# Nanobody substitutions against a Mycolicibacterium CdiI domain protein

The nanobody covered a mostly helical surface of a CdiI immunity protein domain-containing protein from Mycolicibacterium. Two stretches of sequence formed the site, one of them running to the C-terminus.

Target: MSEDSVSYAIQQFFGGNFHQDWDLEAENWQSVIDNYAVGKGPSRLHALAQDIDDLRQMHGEDELKVLMPRRAHAAYNPRPITYKEWLGLVADRLRGHAAAIEGGAAH

Starting nanobody: QVQLVESGGGSAQPGGSLRLSCAVSGSINSSILFGWFRQAPGKQRELVARIARSSKFANYADSVKGRFTISRDNGWNTVYLQSNSLKPEDSAVYYCNVVEFSSGSSPPHVYWGQGTQVTVSS

Backbone model:
């Protein structure tokens, strides 16, 4: 169970998009999310948002401070906000992208 | 608030080209994405191309890859869709779309233009 356990999807997303050189390709974390989402369909975006919500709901901030850099391989430090707050904002933004794509296609 | 006006539609021969423009007015921030959608009679509206203001990369529907290119001017006042090697299947009303994320936790605002007709001879 423990603070060392993160899903494969979380590892792939954060390790791939928030690696040590993430800021060479994006101005801020919002840009990282936007760049990722450009090429993704809404079901993938919803699934990732849910995985992130599950992660932030299962762990306290002290646990996330260890899990995010060590197990999710996120090099981004969200200070001054908490990891818990930041993960919520990331999930919300992913859902925003999904909704925008779904709304456009539904008409 | 953002307003969008499409232009550049019209008639084309198969194999021809049209350049669609979307004039963007109003206050926009750095947290936006632009899209082109199209809708043919009797069909659902479909995504054609998307680009984030923050990204060099665009995404395209499979049916237009290699033929259509989304781009924009330096000020993001105009977004373009260069539509080459046109086919009768490309005939549709083309809509410009903007998704704007606010600085808060509110859902994004989505803006649509009125559309511009593209007709490719059969």
């Amino acid at each position: 169970m423990s603070e060392d356990s993160v899903s494969y999807a979380i590892q792939q997303f954060f390790g791939g998009n928030f690696h040590q050189d993430w800021d060479l390709e994006a101005e801020n974390w919002q840009s990282v999310i936007d760049n990722y989402a450009v090429g993704k369909g809404p079901s993938r975006l919803h699934a990732l948002a849910q995985d992130i919500d599950d992660l932030r709901q299962m762990h306290g901030e002290d646990e996330l401070k260890v899990l995010m850099p060590r197990r999710a391989h996120a090099a981004y430090n969200p200070r001054p906000i908490t990891y818990k707050e930041w993960l919520g904002l990331v999930a919300d933004r992913l859902r925003g992208h999904a909704a925008a794509i779904e709304g456009g296609a539904a008409h | 608030q953002v307003q969008l006006v499409e232009s550049g539609g019209g008639s084309a021969q198969p194999g021809g080209s049209l350049r669609l423009s979307c004039a963007v007015s109003g206050s926009i921030n750095s947290s936006i994405l632009f899209g082109w959608f199209r809708q043919a009679p009797g069909k659902q509206r479909e995504l054609v191309a998307r680009i984030a203001r923050s990204s060099k990369f665009a995404n395209y529907a499979d049916s237009v890859k290699g033929r259509f290119t989304i781009s924009r001017d330096n000020g993001w006042n105009t977004v373009y869709l260069q539509s080459n090697s046109l086919k009768p299947e490309d005939s549709a009303v083309y809509y410009c779309n903007v998704v704007e994320f606010s600085s808060g936790s509110s859902p994004p605002h989505v803006y649509w233009g009125q559309g511009t007709q593209v007709t490719v001879s059969s």

All structures and binding outcomes were computed rather than measured. Numbering is sequential along each chain, not an antibody scheme. A script chose the substitutions, all in the binder, and each round was compared with the running best.

## CDR1 and CDR3 over the target helices

In round 1, L33N/F101N/P108S was predicted to weaken binding greatly. Binder Leu33 had rested against target Asp34 and His97, Phe101 against target Arg93, Gly96 and His97, and Pro108 against target Gly96. The variant could not be placed reliably, perhaps because small polar side chains covered these helices poorly.

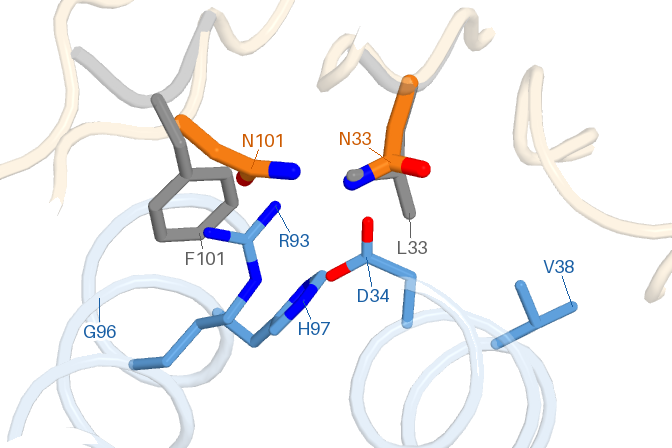
F101N and L33N, laid onto the earlier pose, near target Asp34, Arg93 and His97, with old side chains gray, new ones orange and target residues blue. Each close-up shows one of several predicted models, with close polar atoms joined by dashes; the text counts only contacts that most of the models share.

With L33I/F57I/S103N in round 2, the modelled interface improved, and this became the running best. Binder Ile33, similarly hydrophobic, kept leucine's contacts with target Asp34 and His97. Position 57 stayed marginal, position 103 had no persistent partner, and binder Ala52 loosened from target Asp34. The contacts did not explain the gain.

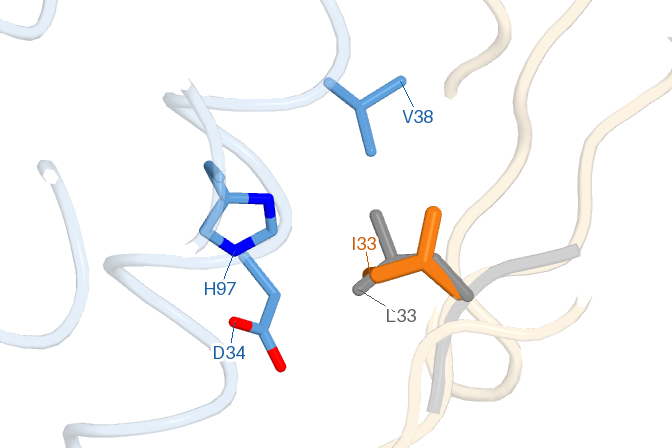
L33I beside target Asp34, Val38 and His97.

Round 3, N29F/S54N/F101I, sharply reduced predicted binding and gave no dependable pose. Binder Asn29 and Ser54 had made little or no contact, so losing the broad ring of Phe101 was a plausible, though unisolated, cause.

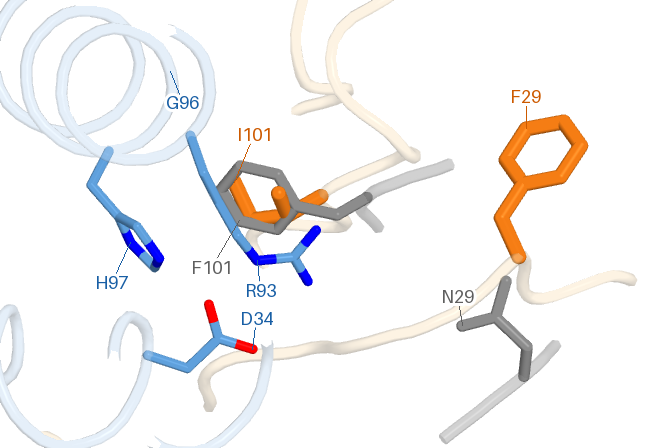
F101I and N29F near target Asp34, Arg93, Gly96 and His97.

## CDR2 and neighboring contacts

R50Y/I51T/S55Y, in round 4, was computed to be highly unfavorable, with the binding mode unresolved. Binder Arg50 had lain against target Val38 and Ile101 and hydrogen-bonded to target His97, a combination suited to its long chain and polar tip. Ile51 had only grazed target Val38, while Ser55 had hydrogen-bonded to target Asn35. The rigid tyrosines may have fitted poorly.

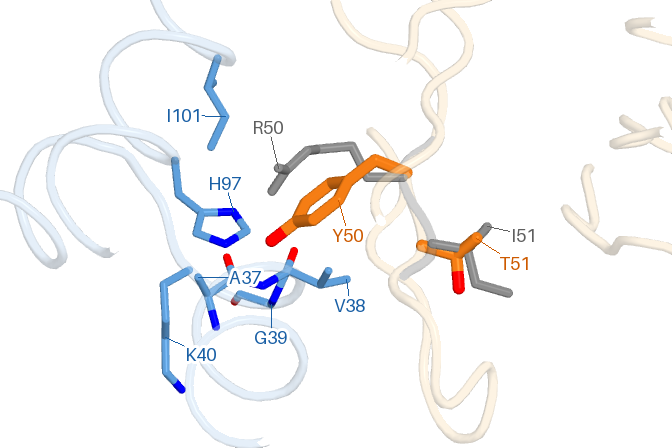
R50Y and I51T, laid onto the earlier pose, near target Val38, His97 and Ile101.

Predicted affinity also decreased steeply in round 5 with I33A/S55A/P108K, which yielded no trustworthy pose. These substitutions shortened the side chain on target Asp34 and His97, removed the hydroxyl bonded to target Asn35, and replaced the proline on target Gly96 with flexible, charged lysine. Their effects could not be separated.

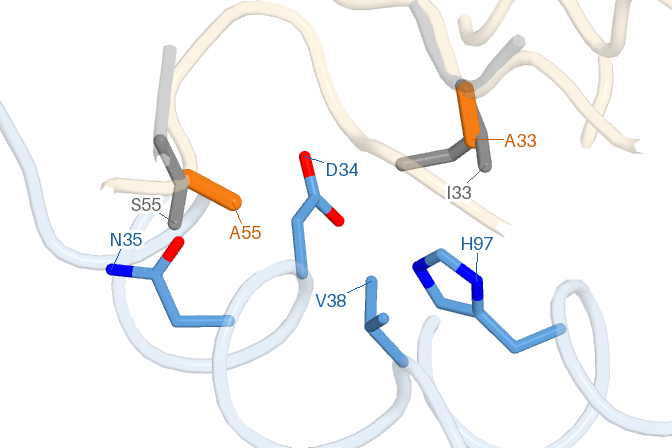
I33A and S55A near target Asp34, Asn35, Val38 and His97.

For S54N/S55T/I57N in round 6, the modelled interface deteriorated. Binder Thr55 leaned on target Asn35 instead of hydrogen-bonding to it, positions 54 and 57 remained peripheral, and binder Ala52 gained packing on target Val38. The lost bond offered only a tentative explanation.

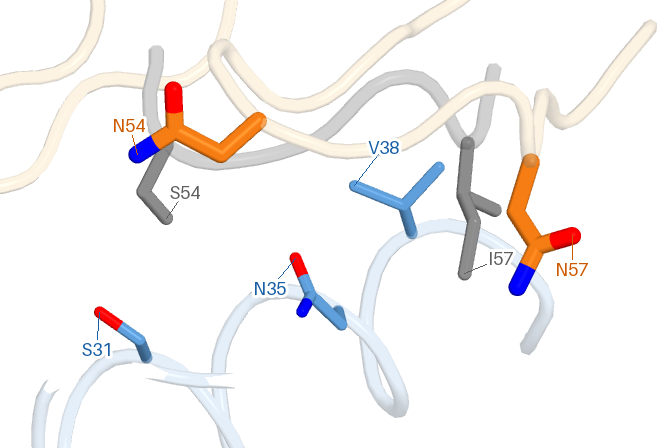
S54N and I57N near target Ser31, Asn35 and Val38.

Round 7 introduced A52V/S55G/I57H, which was predicted to strengthen binding and was carried forward. Binder Val52 settled against target Asp34 and Val38, which alanine had only brushed, and His57 made firmer contact with target Asn35 than isoleucine had. Binder Ser105 gained a hydrogen bond to target Asp92. Gly55 gave up the bond to target Asn35, so that bond was dispensable here, possibly offset by fuller packing.

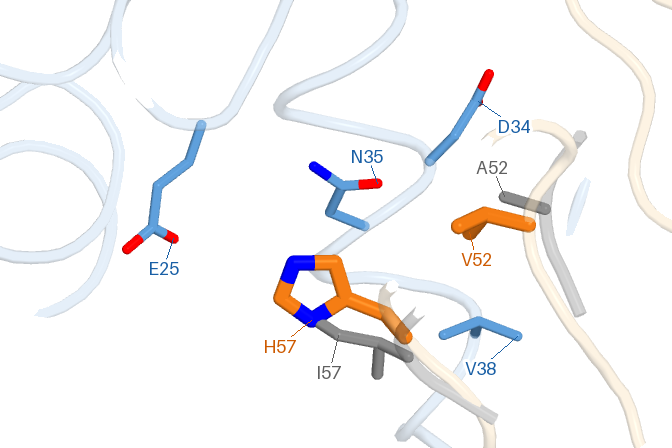
A52V and I57H beside target Asp34, Asn35 and Val38.

R50Q/H57N/F101M reduced predicted binding in round 8. Binder Gln50 lost arginine's packing on target Val38 and Ile101, while Asn57 traded packing on target Asn35 for a hydrogen bond to its backbone. Met101 kept phenylalanine's partners, suggesting that a long hydrophobic chain could cover the same patch. Binder Ser54 and Asn59 gained contacts with target Ser31 and Val38, respectively, but Ile33 slipped off target Asp34. The shorter reach at position 50 may have contributed.

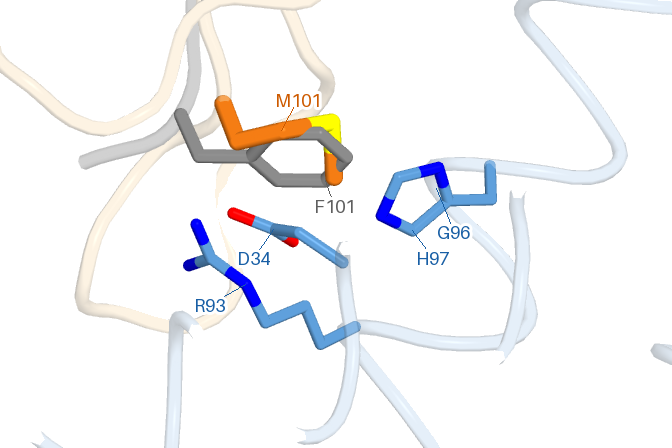
F101M beside target Arg93, Gly96 and His97.

## Packing around target Gly96 and Val38

In round 9, F34M/P108L was computed to be strongly unfavorable. Binder position 34 had no lasting target contact before or after, and Leu108 lost proline's contact with target Gly96. Binder Ser105 exchanged its bond to target Asp92 for packing on target Leu89, while binder Asn59 and Asn103 formed hydrogen bonds to target Val38 and Gln30, respectively. Proline may have held CDR3 close to the helix where glycine left it exposed, although F34M could also have disturbed the nanobody's core.

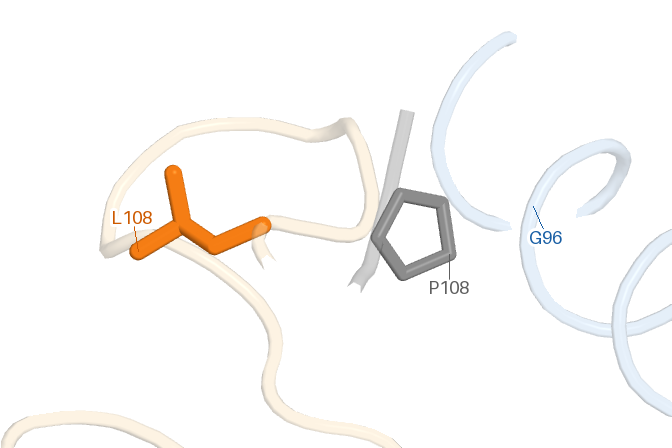
P108L near target Gly96.

The modelled interface deteriorated severely with I33Y/V52M in round 10, leaving the pose uncertain. Binder Ile33 and Val52 had both pressed on target Asp34, and the larger replacements may have crowded that helix.

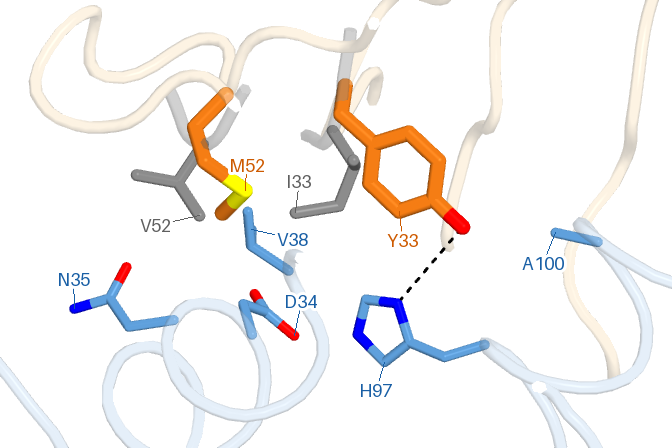
V52M and I33Y near target Asp34, Val38 and His97.

V52T/V99A/P108G, in round 11, brought a large decrease in predicted affinity and no reliable placement. Threonine put a hydroxyl where binder Val52 had met target Asp34 and Val38, alanine shortened the side chain on target Ala100, and glycine removed the ring on target Gly96. Each plausibly eroded nonpolar packing.

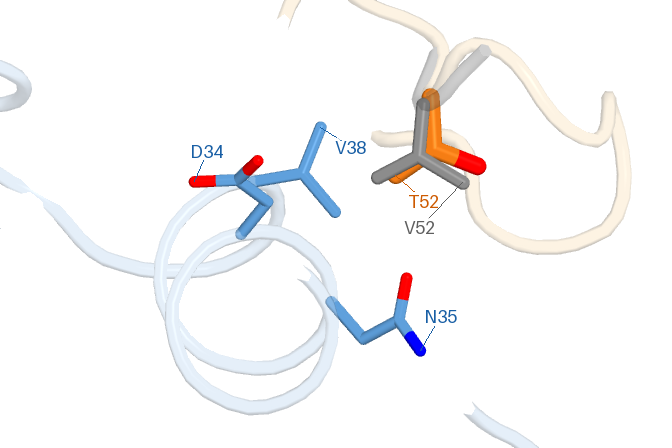
V52T beside target Asp34, Asn35 and Val38.

## The CDR2 rim

Predicted binding was improved by I51M/S54N in round 12, and this variant became the running best. Binder Met51 only skimmed target Val38, as isoleucine had, and position 54 made no consistent contact with either side chain. The contacts left the gain unexplained.

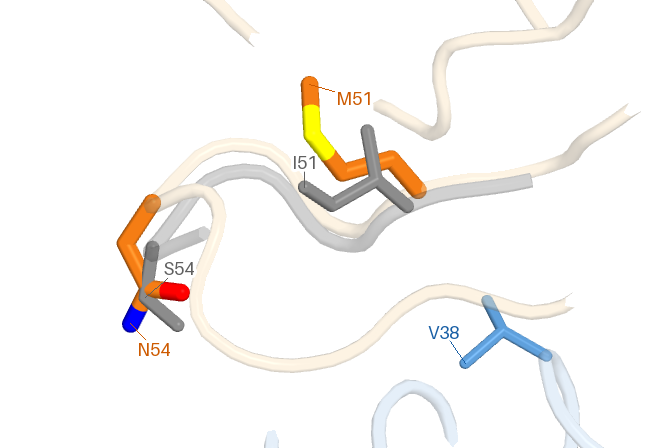
I51M and S54N near target Val38.

Round 13, V52A/H57T/H109S, was predicted to weaken binding. Binder Ala52 lost valine's packing on target Asp34 and Val38. Thr57 retained contact with target Asn35 and, like binder Asn59, picked up target Val38, while position 109 still lacked a regular partner. Together with round 7, this suggested that valine filled position 52 better than alanine.

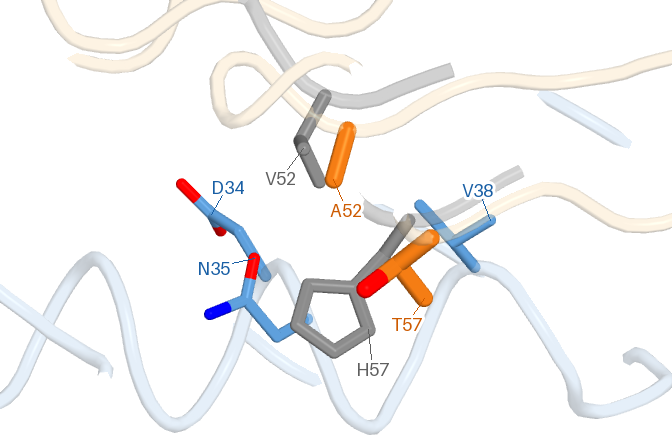
V52A and H57T beside target Asp34, Asn35 and Val38.

## The face from target Arg93 to Ala100

I33Y/A58I/V99Y greatly reduced predicted binding in round 14, and no credible pose emerged. Binder Ala58 had been at the fringe of target Val38, whereas Ile33 had lain on target Asp34 and His97, and Val99 on target Ala100. Tyrosine may have been too bulky for these close contacts.

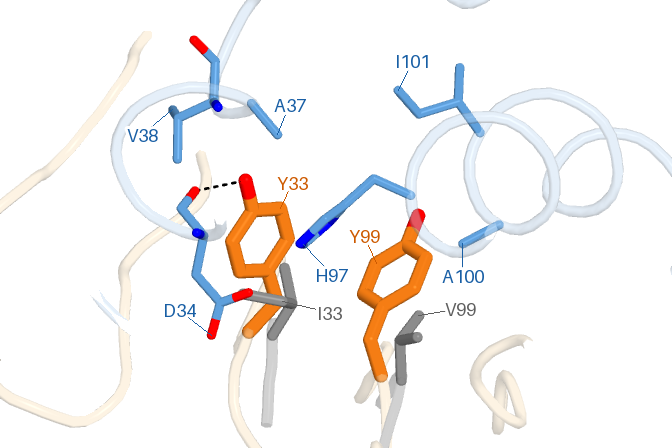
I33Y and V99Y near target Asp34, His97 and Ala100.

In round 15, S31G/N59P/F101N was computed to be very unfavorable, with no well-defined complex. It removed the binder hydroxyl bonded to target Arg93, placed proline where Asn59 had met target Gly39, and again exchanged Phe101 for a small polar residue, probably reducing coverage of the helix.

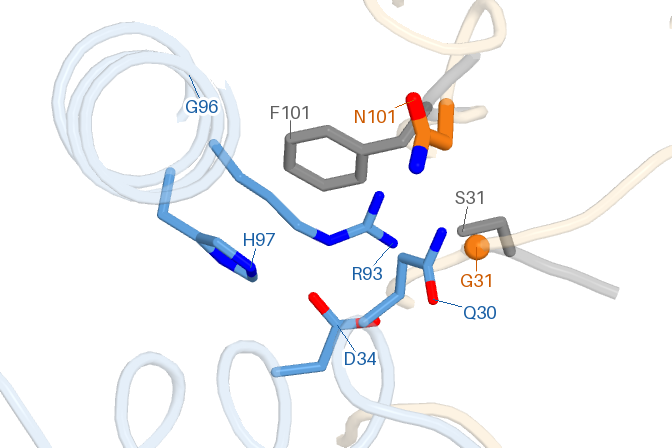
F101N and S31G, laid onto the earlier pose, near target Arg93, Gly96 and His97.

Predicted affinity decreased drastically with S31E/F101D/P108H in round 16, and the pose was again unreliable. Although acidic side chains might have paired with target Arg93, any such attraction apparently did not offset replacing binder Ser31 and the rings of Phe101 and Pro108.

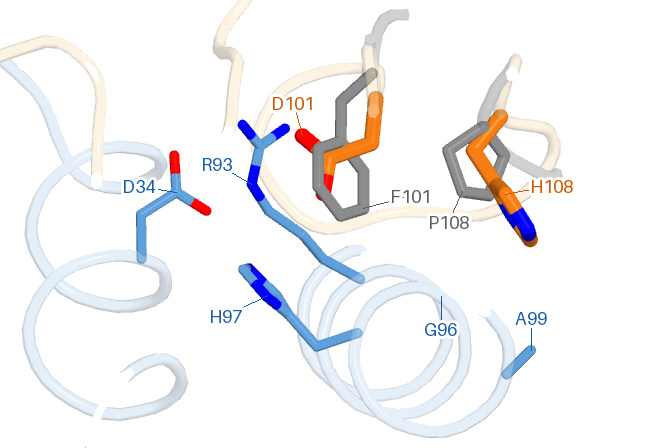
F101D and P108H, laid onto the earlier pose, near target Arg93, Gly96 and His97.

## What the predictions favored

The round 12 design was the best overall, with a confidently modelled interface and predicted binding far better than at the start. It carried L33I/I51M/A52V/S54N/S55G/F57H/S103N.

Final nanobody: QVQLVESGGGSAQPGGSLRLSCAVSGSINSSIIFGWFRQAPGKQRELVARMVRNGKHANYADSVKGRFTISRDNGWNTVYLQSNSLKPEDSAVYYCNVVEFSNGSSPPHVYWGQGTQVTVSS

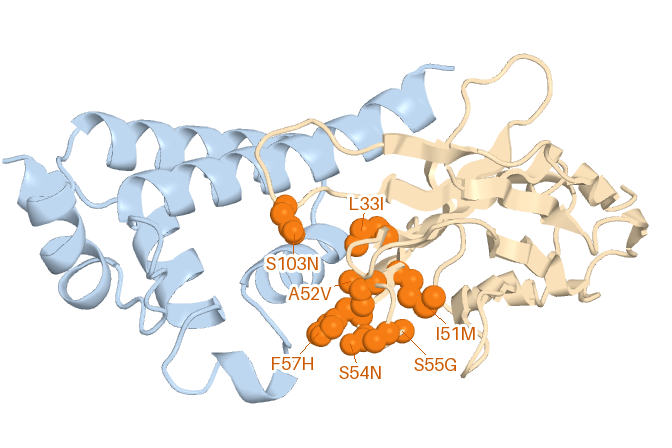
The final complex, with the target pale blue, the binder pale orange and side chains that differ from the start as orange spheres.

The predictions favored close nonpolar packing on the helices: binder Phe101 across target Arg93, Gly96 and His97, Pro108 on target Gly96, and Val99 on target Ala100. They also favored mid-sized aliphatic side chains, with binder Ile33 on target Asp34 and His97, and Val52 on target Asp34 and Val38.

Polar binder residues complemented this packing. Arg50 spanned target His97 and Ile101, Ser31 and Ser105 bonded to target Arg93 and Asp92, respectively, and His57 and Asn59 lay on target Asn35 and Gly39. Framework residues Phe37, Gln39, Arg45 and Trp112, never varied, held the target's C-terminal end at Gly104 and His107.

The predictions argued against replacing binder Pro108, Phe101 or Arg50, placing tiny, polar or bulky residues at position 33, and departing from valine at positions 52 and 99. Because substitutions always came in groups, these preferences remained inferences.